The surface this binder covers is a small patch on Mini-ribonuclease 3 from the Terrabacteria group, where a short loop joins two helices. It offers acidic side chains on one helix, basic ones on the other, and a few nonpolar groups to rest against.

Target sequence: MIDPHRLSGADLAFIGDAYYELKIRHYLLSKGITNLQKLHDYSVKYVSRTAQHFIINKIFDDLNPEEIRIFKRGRNYQYKTKTDDYINASGFEAVIGYLYLQENFERLDSIISKAIMIIEGNNNE

Starting minibinder, 68 residues: SRRYRRLYRRYARKLEDAVRRNPHPANRDLFEDMDASLDIMKRAIRKGNPARFDQGMRYFDEARAKIQ

Here is the predicted structure of the unmutated complex.
Amino acid sequence: MIDPHRLSGADLAFIGDAYYELKIRHYLLSKGITNLQKLHDYSVKYVSRTAQHFIINKIFDDLNPEEIRIFKRGRNYQYKTKTDDYINASGFEAVIGYLYLQENFERLDSIISKAIMIIEGNNNE
Amino acid sequence: SRRYRRLYRRYARKLEDAVRRNPHPANRDLFEDMDASLDIMKRAIRKGNPARFDQGMRYFDEARAKIQ
Repeated sequence: MIDPHRLSGADLAFIGDAYYELKIRHYLLSKGITNLQKLHDYSVKYVSRTAQHFIINKIFDDLNPEEIRIFKRGRNYQYKTKTDDYINASGFEAVIGYLYLQENFERLDSIISKAIMIIEGNNNE
Repeated sequence: SRRYRRLYRRYARKLEDAVRRNPHPANRDLFEDMDASLDIMKRAIRKGNPARFDQGMRYFDEARAKIQ
């Protein structure tokens, strides 16, 4: 049994990275994309540090205090040696990992659906 | 607005008082949740979003009520 309240932000981002990637890959397959190179190329649009930074800036106003606390824990506190993209992506992944370990799949589906809409809305131009 | 900034400052003082009066380490996460609620309220003022500000106050009050 894993207690997410005892994990570091880095630990939460570690598992959140995997869960978010899994959900994006599932989404891309559901659209009928079956070419492996295309799957990889399309997934980067959603899972890159730049994409995650863009997403979190757009959804920040939808976060509750607990999620904001976890986001702050997940930001890389060595930020003076890292870019904002890296730091904020790590915070985003920490929130995903936290909610996953709490088994809050309804909230996860909501956040990930918003993430997809944000990325696809940005690309319609 | 001036009203929301006054409310924000009142809530910030409530957090300071709560921390001072309730030093038990078990309250740390609650104080952090109250602080995050203040961040919501402050950002809501900047964005002109009264509904989000009210939500921040409710989050704050919920966390404060759990202090032991």

Binder helix 2 makes most of the contacts. Its A36 and I40 lie against target P65 and I68, and its E32 against target R69, while its D33, D39 and R43 form salt bridges with target R69, K72 and D61, respectively. From binder helix 3, R52 and Y59 reach the loop and its neighbours.

All structures and outcomes here are computed predictions, not measurements. Each trial makes one or more swaps in the template, the best design so far, and is compared with it.

## Trial 1: position 33

With D to Q at position 33, the binder is predicted to grip the target less tightly. Binder D33 pairs with target R69, and glutamine cannot supply that negative charge. The variant has no reliable pose, so blaming the charge is an inference. The template keeps D33.

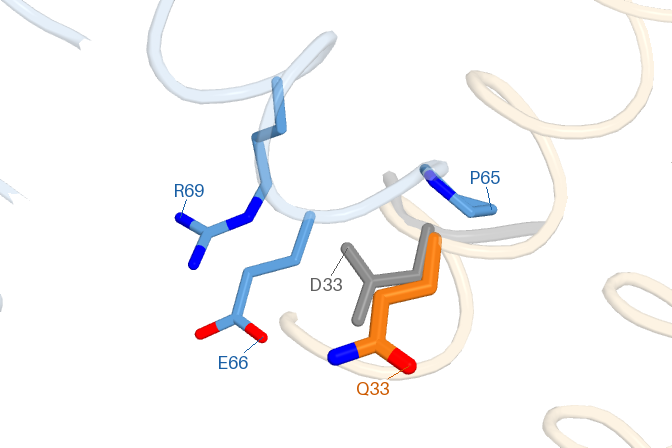
D to Q at binder position 33, with the old side chain gray, the new one orange, and target P65, E66 and R69 blue. Here and below, any dashes link polar atoms that lie close in one sampled model; the description keeps to bonds found in a majority of the models.

## Trial 2: position 47

For K to E at position 47, the predicted outcome is a loss of affinity. Binder K47, on helix 2, only grazes target D61. A glutamate there may repel that aspartate, although the variant cannot be placed well enough to tell. K47 stays.

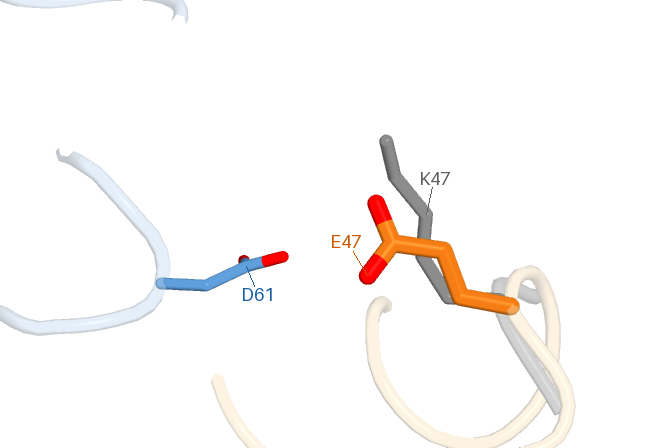
K to E at binder position 47, with target D61.

## Trial 3: positions 36, 52 and 59

If the binder takes on A to L at position 36, R to K at position 52 and Y to H at position 59, its engagement is expected to be impaired. In the template, A36 sits against target P65 and I68, R52 hydrogen-bonds to the backbone of target D61 and L63, and Y59 covers target N64 and P65. The new arrangement is uncertain, and no single swap can be blamed. None is kept.

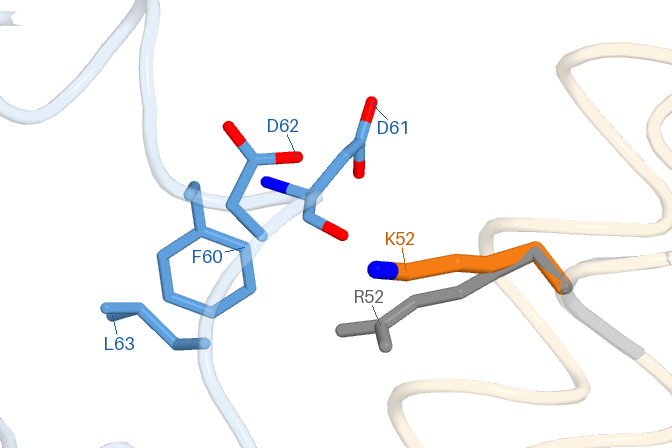
R to K at binder position 52, overlaid on the earlier pose, with target F60, D61, D62 and L63.

## Trial 4: position 33

The variant with D to R at position 33 is modelled to bind less tightly than the template. No dependable pose emerges, but the swap puts a positive charge where target R69 had a negative partner, plausibly turning attraction into repulsion. D33 remains.

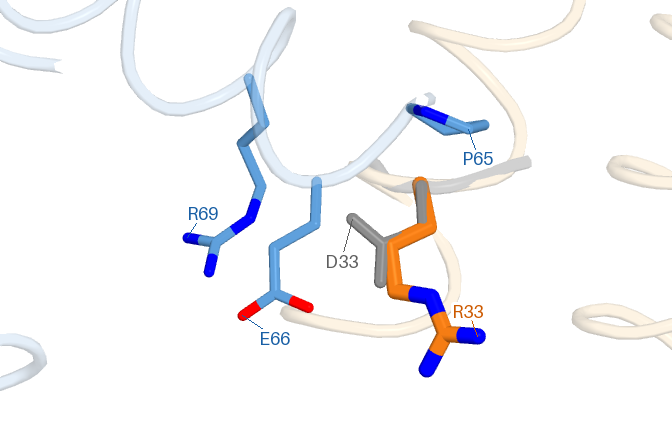
D to R at binder position 33, with target P65, E66 and R69.

## Trial 5: position 40

With I to L at position 40, the binder is predicted to grip the target far more tightly. Binder I40 rests on target P65 and I68, whereas L40 rests on D61 and I68. Elsewhere, binder D29 and D35 gain salt bridges to target R69 and K72, respectively, and binder D33 comes against target P65. Binder R43 loses its packing against target D61, and binder R52 its hydrogen bond to the target L63 backbone.

Leucine is the same size as isoleucine but branches farther from the backbone, which may let helix 2 settle better along the patch. Notice that a change of shape alone can alter contacts several turns away. This variant becomes the template.

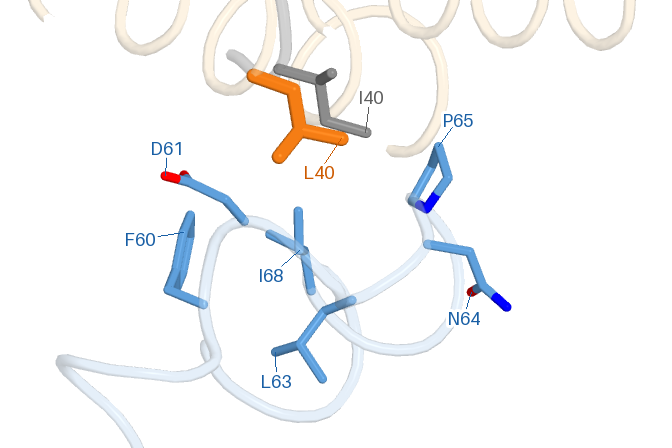
I to L at binder position 40, with target residues including D61, P65 and I68.

## Trial 6: position 29

For D to P at position 29, the predicted outcome is a large loss of affinity. Binder D29, on helix 2, touches target R69 and forms a salt bridge with it. Proline removes the charge and constrains the backbone, but without a trustworthy pose the cause of the loss stays open. The swap is dropped.

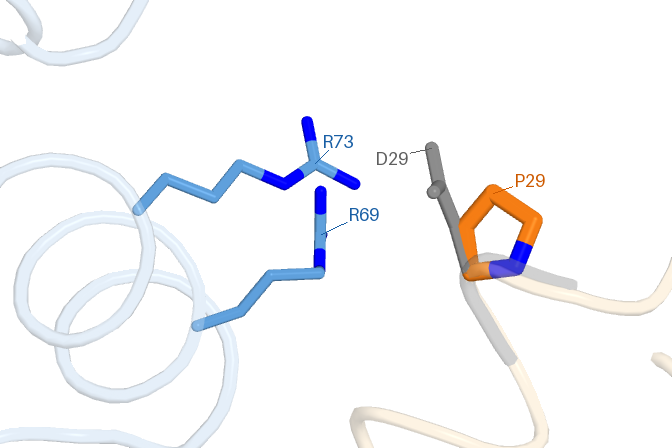
D to P at binder position 29, overlaid on the earlier pose, with target R69 and R73.

## Trial 7: positions 32, 36 and 59

If the binder takes on E to I at position 32, A to L at position 36 and Y to I at position 59, its engagement is expected to be greatly impaired. The original residues lie against target R69, P65 with I68, and N64 with P65, respectively, and the variant finds no clear placement. Crowding at 36 or loss of the aromatic ring at 59 could contribute, but neither is isolated. The template stands.

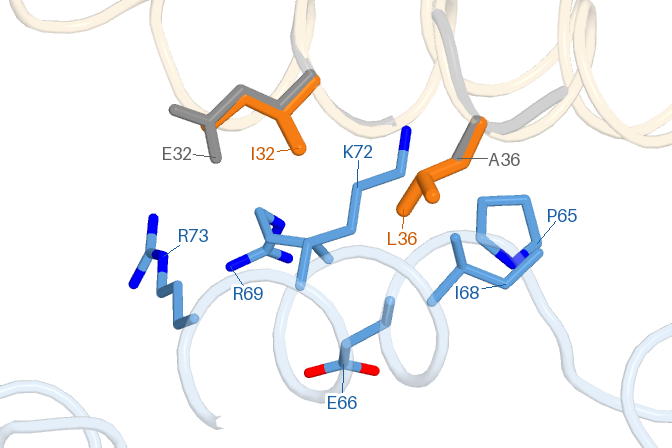
E to I at binder position 32 and A to L at position 36, overlaid on the earlier pose, with target residues including P65, I68 and R69.

## Trial 8: positions 29, 52 and 59

The variant with D to N at position 29, R to P at position 52 and Y to E at position 59 is modelled to bind far less tightly than the template. The swaps remove the charges that pair binder D29 with target R69 and binder R52 with target D62, along with the ring over target N64 and P65. Proline may also distort helix 3. The pose is unresolved, these effects cannot be separated, and nothing carries forward.

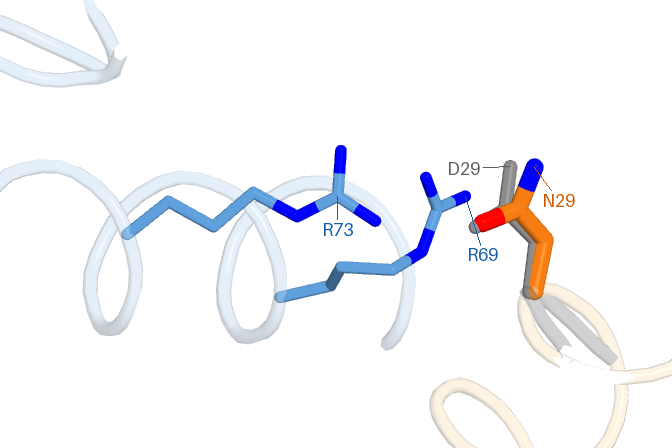
D to N at binder position 29, overlaid on the earlier pose, with target R69 and R73.

## Trial 9: positions 26, 29 and 36

With A to E at position 26, D to P at position 29 and A to N at position 36, the binder is predicted to grip more tightly. Position 26, on helix 2, has no consistent target contact before or after. Binder P29 still touches target R69, without the salt bridge. Binder N36 keeps alanine's contacts with target P65 and I68 and adds hydrogen bonds to the P65 backbone and to K72. Binder L40 gains contact with target P65, while binder D35 and D39 lose their salt bridges to target K72.

The proline that was costly alone is thus tolerated in this company. Asparagine's hydrogen bonds are a plausible reason, though the gain belongs to the set. All three swaps enter the template.

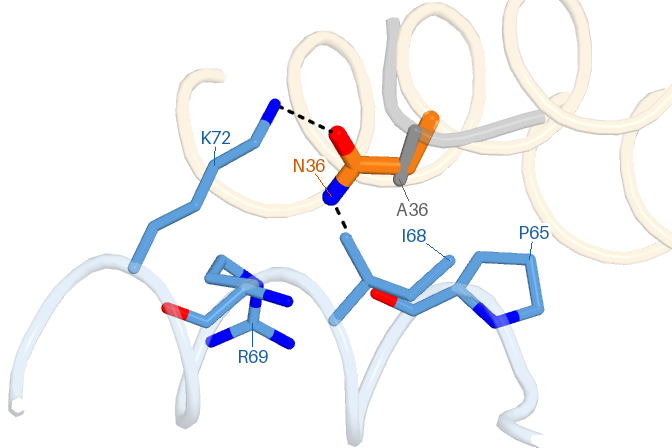
A to N at binder position 36, with target P65, I68, R69 and K72.

## Trial 10: positions 36, 47 and 52

For N to H at position 36, K to A at position 47 and R to L at position 52, the predicted outcome is a large loss of affinity. In this template, K47 pairs with target D61 and R52 with target D62. Both positive charges go, and a bulkier ring replaces the amide at 36. Any of these could matter, and there is no reliable pose to decide among them. None is retained.

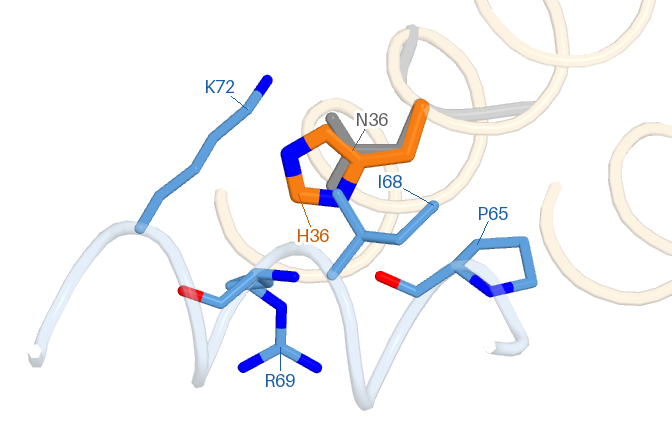
N to H at binder position 36, overlaid on the earlier pose, with target P65, I68, R69 and K72.

## Trial 11: position 33

If the binder takes on D to A at position 33, its engagement is expected to be greatly impaired. Binder D33 now both touches target P65 and pairs with target R69. The variant's placement is uncertain, but a methyl group cannot form a salt bridge, which again points to the carboxylate. D33 stays.

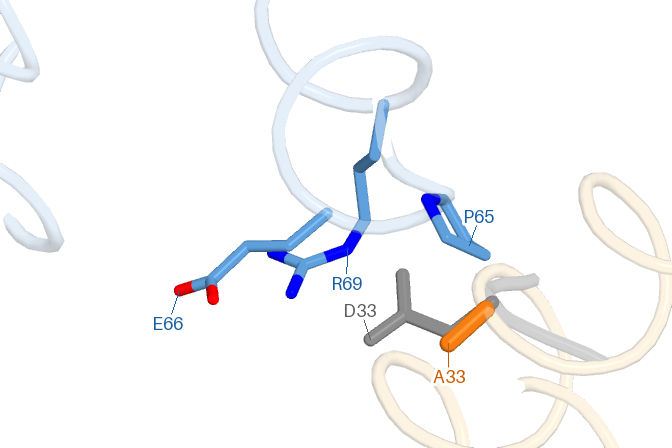
D to A at binder position 33, overlaid on the earlier pose, with target P65, E66 and R69.

## Trial 12: position 33

The variant with D to P at position 33 is modelled to bind far less tightly than the template. Binder P33 only brushes target P65, the salt bridge to target R69 is gone, and binder P29 loses its contact with R69 too. Strain in helix 2 may add to the cost of the missing charge. The template is unchanged.

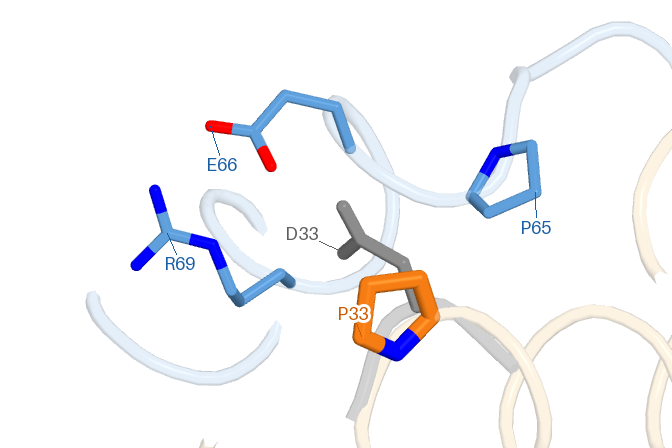
D to P at binder position 33, with target P65, E66 and R69.

## Trial 13: position 39

With D to Q at position 39, the binder is predicted to grip more tightly. Binder D39, no longer paired with target K72, merely skims target F60. Q39 lies against F60 and hydrogen-bonds to K72. The longer side chain probably supplies the reach for both, so a neutral amide can serve better than an unpaired charge. Q39 joins the template.

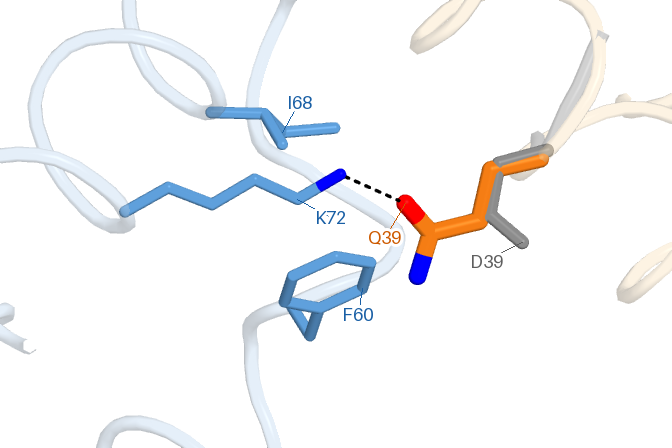
D to Q at binder position 39, with target F60, I68 and K72.

## Trial 14: positions 32, 33 and 47

For E to D at position 32, D to E at position 33 and K to R at position 47, the predicted outcome is a large loss of affinity. Binder E32 and D33 meet target R69, and binder K47 pairs with target D61. Every charge is conserved, yet the variant has no convincing pose. Length and shape appear to matter at one or more of these positions, and all three swaps are dropped.

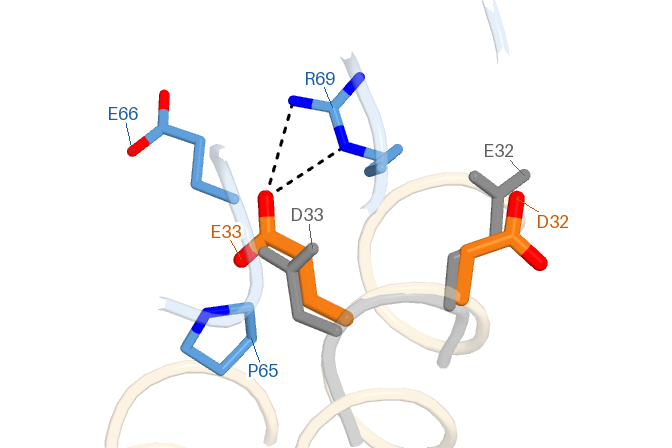
D to E at binder position 33 and E to D at position 32, with target P65, E66 and R69.

## Trial 15: position 36

If the binder takes on N to M at position 36, its engagement is expected to be greatly impaired. Methionine cannot reproduce asparagine's hydrogen bonds to target K72 and the P65 backbone. Alanine lacked them too but could still be placed on the target, whereas this variant cannot be placed reliably, so bulk may also matter. N36 remains.

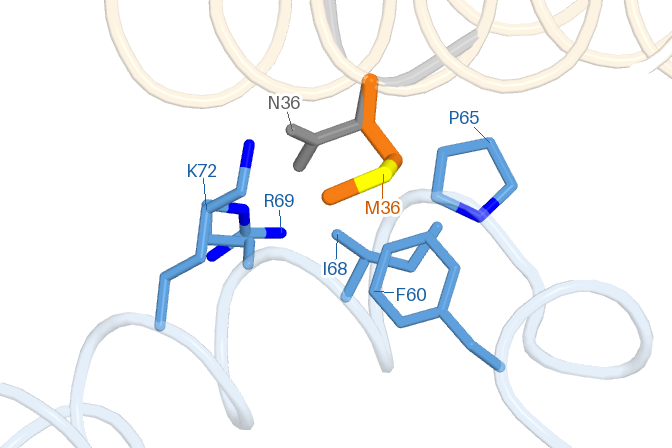
N to M at binder position 36, overlaid on the earlier pose, with target residues including P65, I68 and K72.

## Trial 16: position 29

The variant with P to D at position 29 is modelled to bind about as tightly as the template. Both residues touch target R69, and aspartate restores the salt bridge without clear benefit. The contacts do not explain why this choice mattered so much in trial 6, so its effect seems to depend on the surrounding sequence. The template keeps P29.

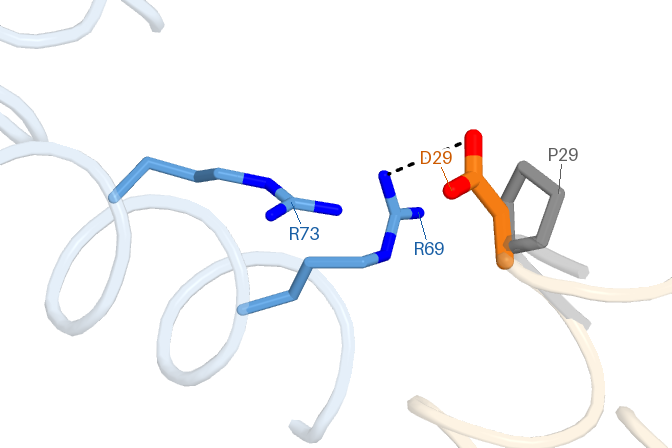
P to D at binder position 29, with target R69 and R73.

## What this target wants

The best design is the template from trial 13, carrying E26, P29, N36, Q39 and L40. It is predicted to bind far more tightly than the start, with a confidently modelled interface.

Final sequence: SRRYRRLYRRYARKLEDAVRRNPHPENRPLFEDMDNSLQLMKRAIRKGNPARFDQGMRYFDEARAKIQ

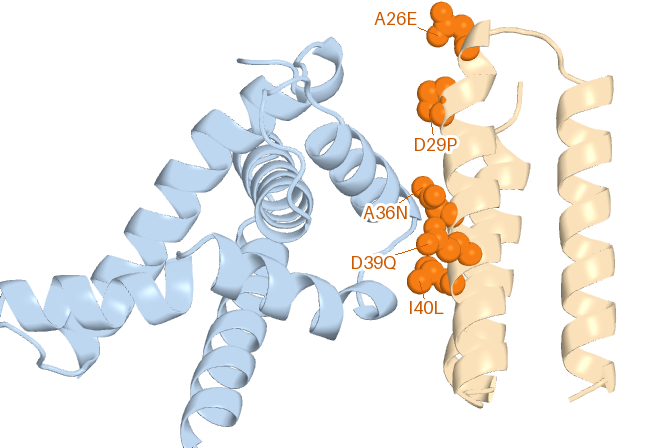
The whole final complex, with the target pale blue, the binder pale orange, and side chains that differ from the start as orange spheres.

The predictions favor a binder whose helix 2 presents leucine at 40 against target D61, P65 and I68, a compact asparagine at 36 bonding to target K72 and the P65 backbone, and glutamine at 39 reaching target F60 and K72. Facing target R69, they favor aspartate at 33, with E32 alongside, while position 29 accepts proline or aspartate in the final setting. Binder R43, K47 and R52 supply positive charge opposite target D61 and D62, and binder Y59 covers target N64 and P65, although E32, R43, R52 and Y59 are never changed alone.

The predictions disfavor removing or reversing the charge at 33, an acid at 47, and a long nonpolar side chain at 36. They also caution against treating similar residues as interchangeable, since both large gains and large losses follow swaps that leave the charge untouched.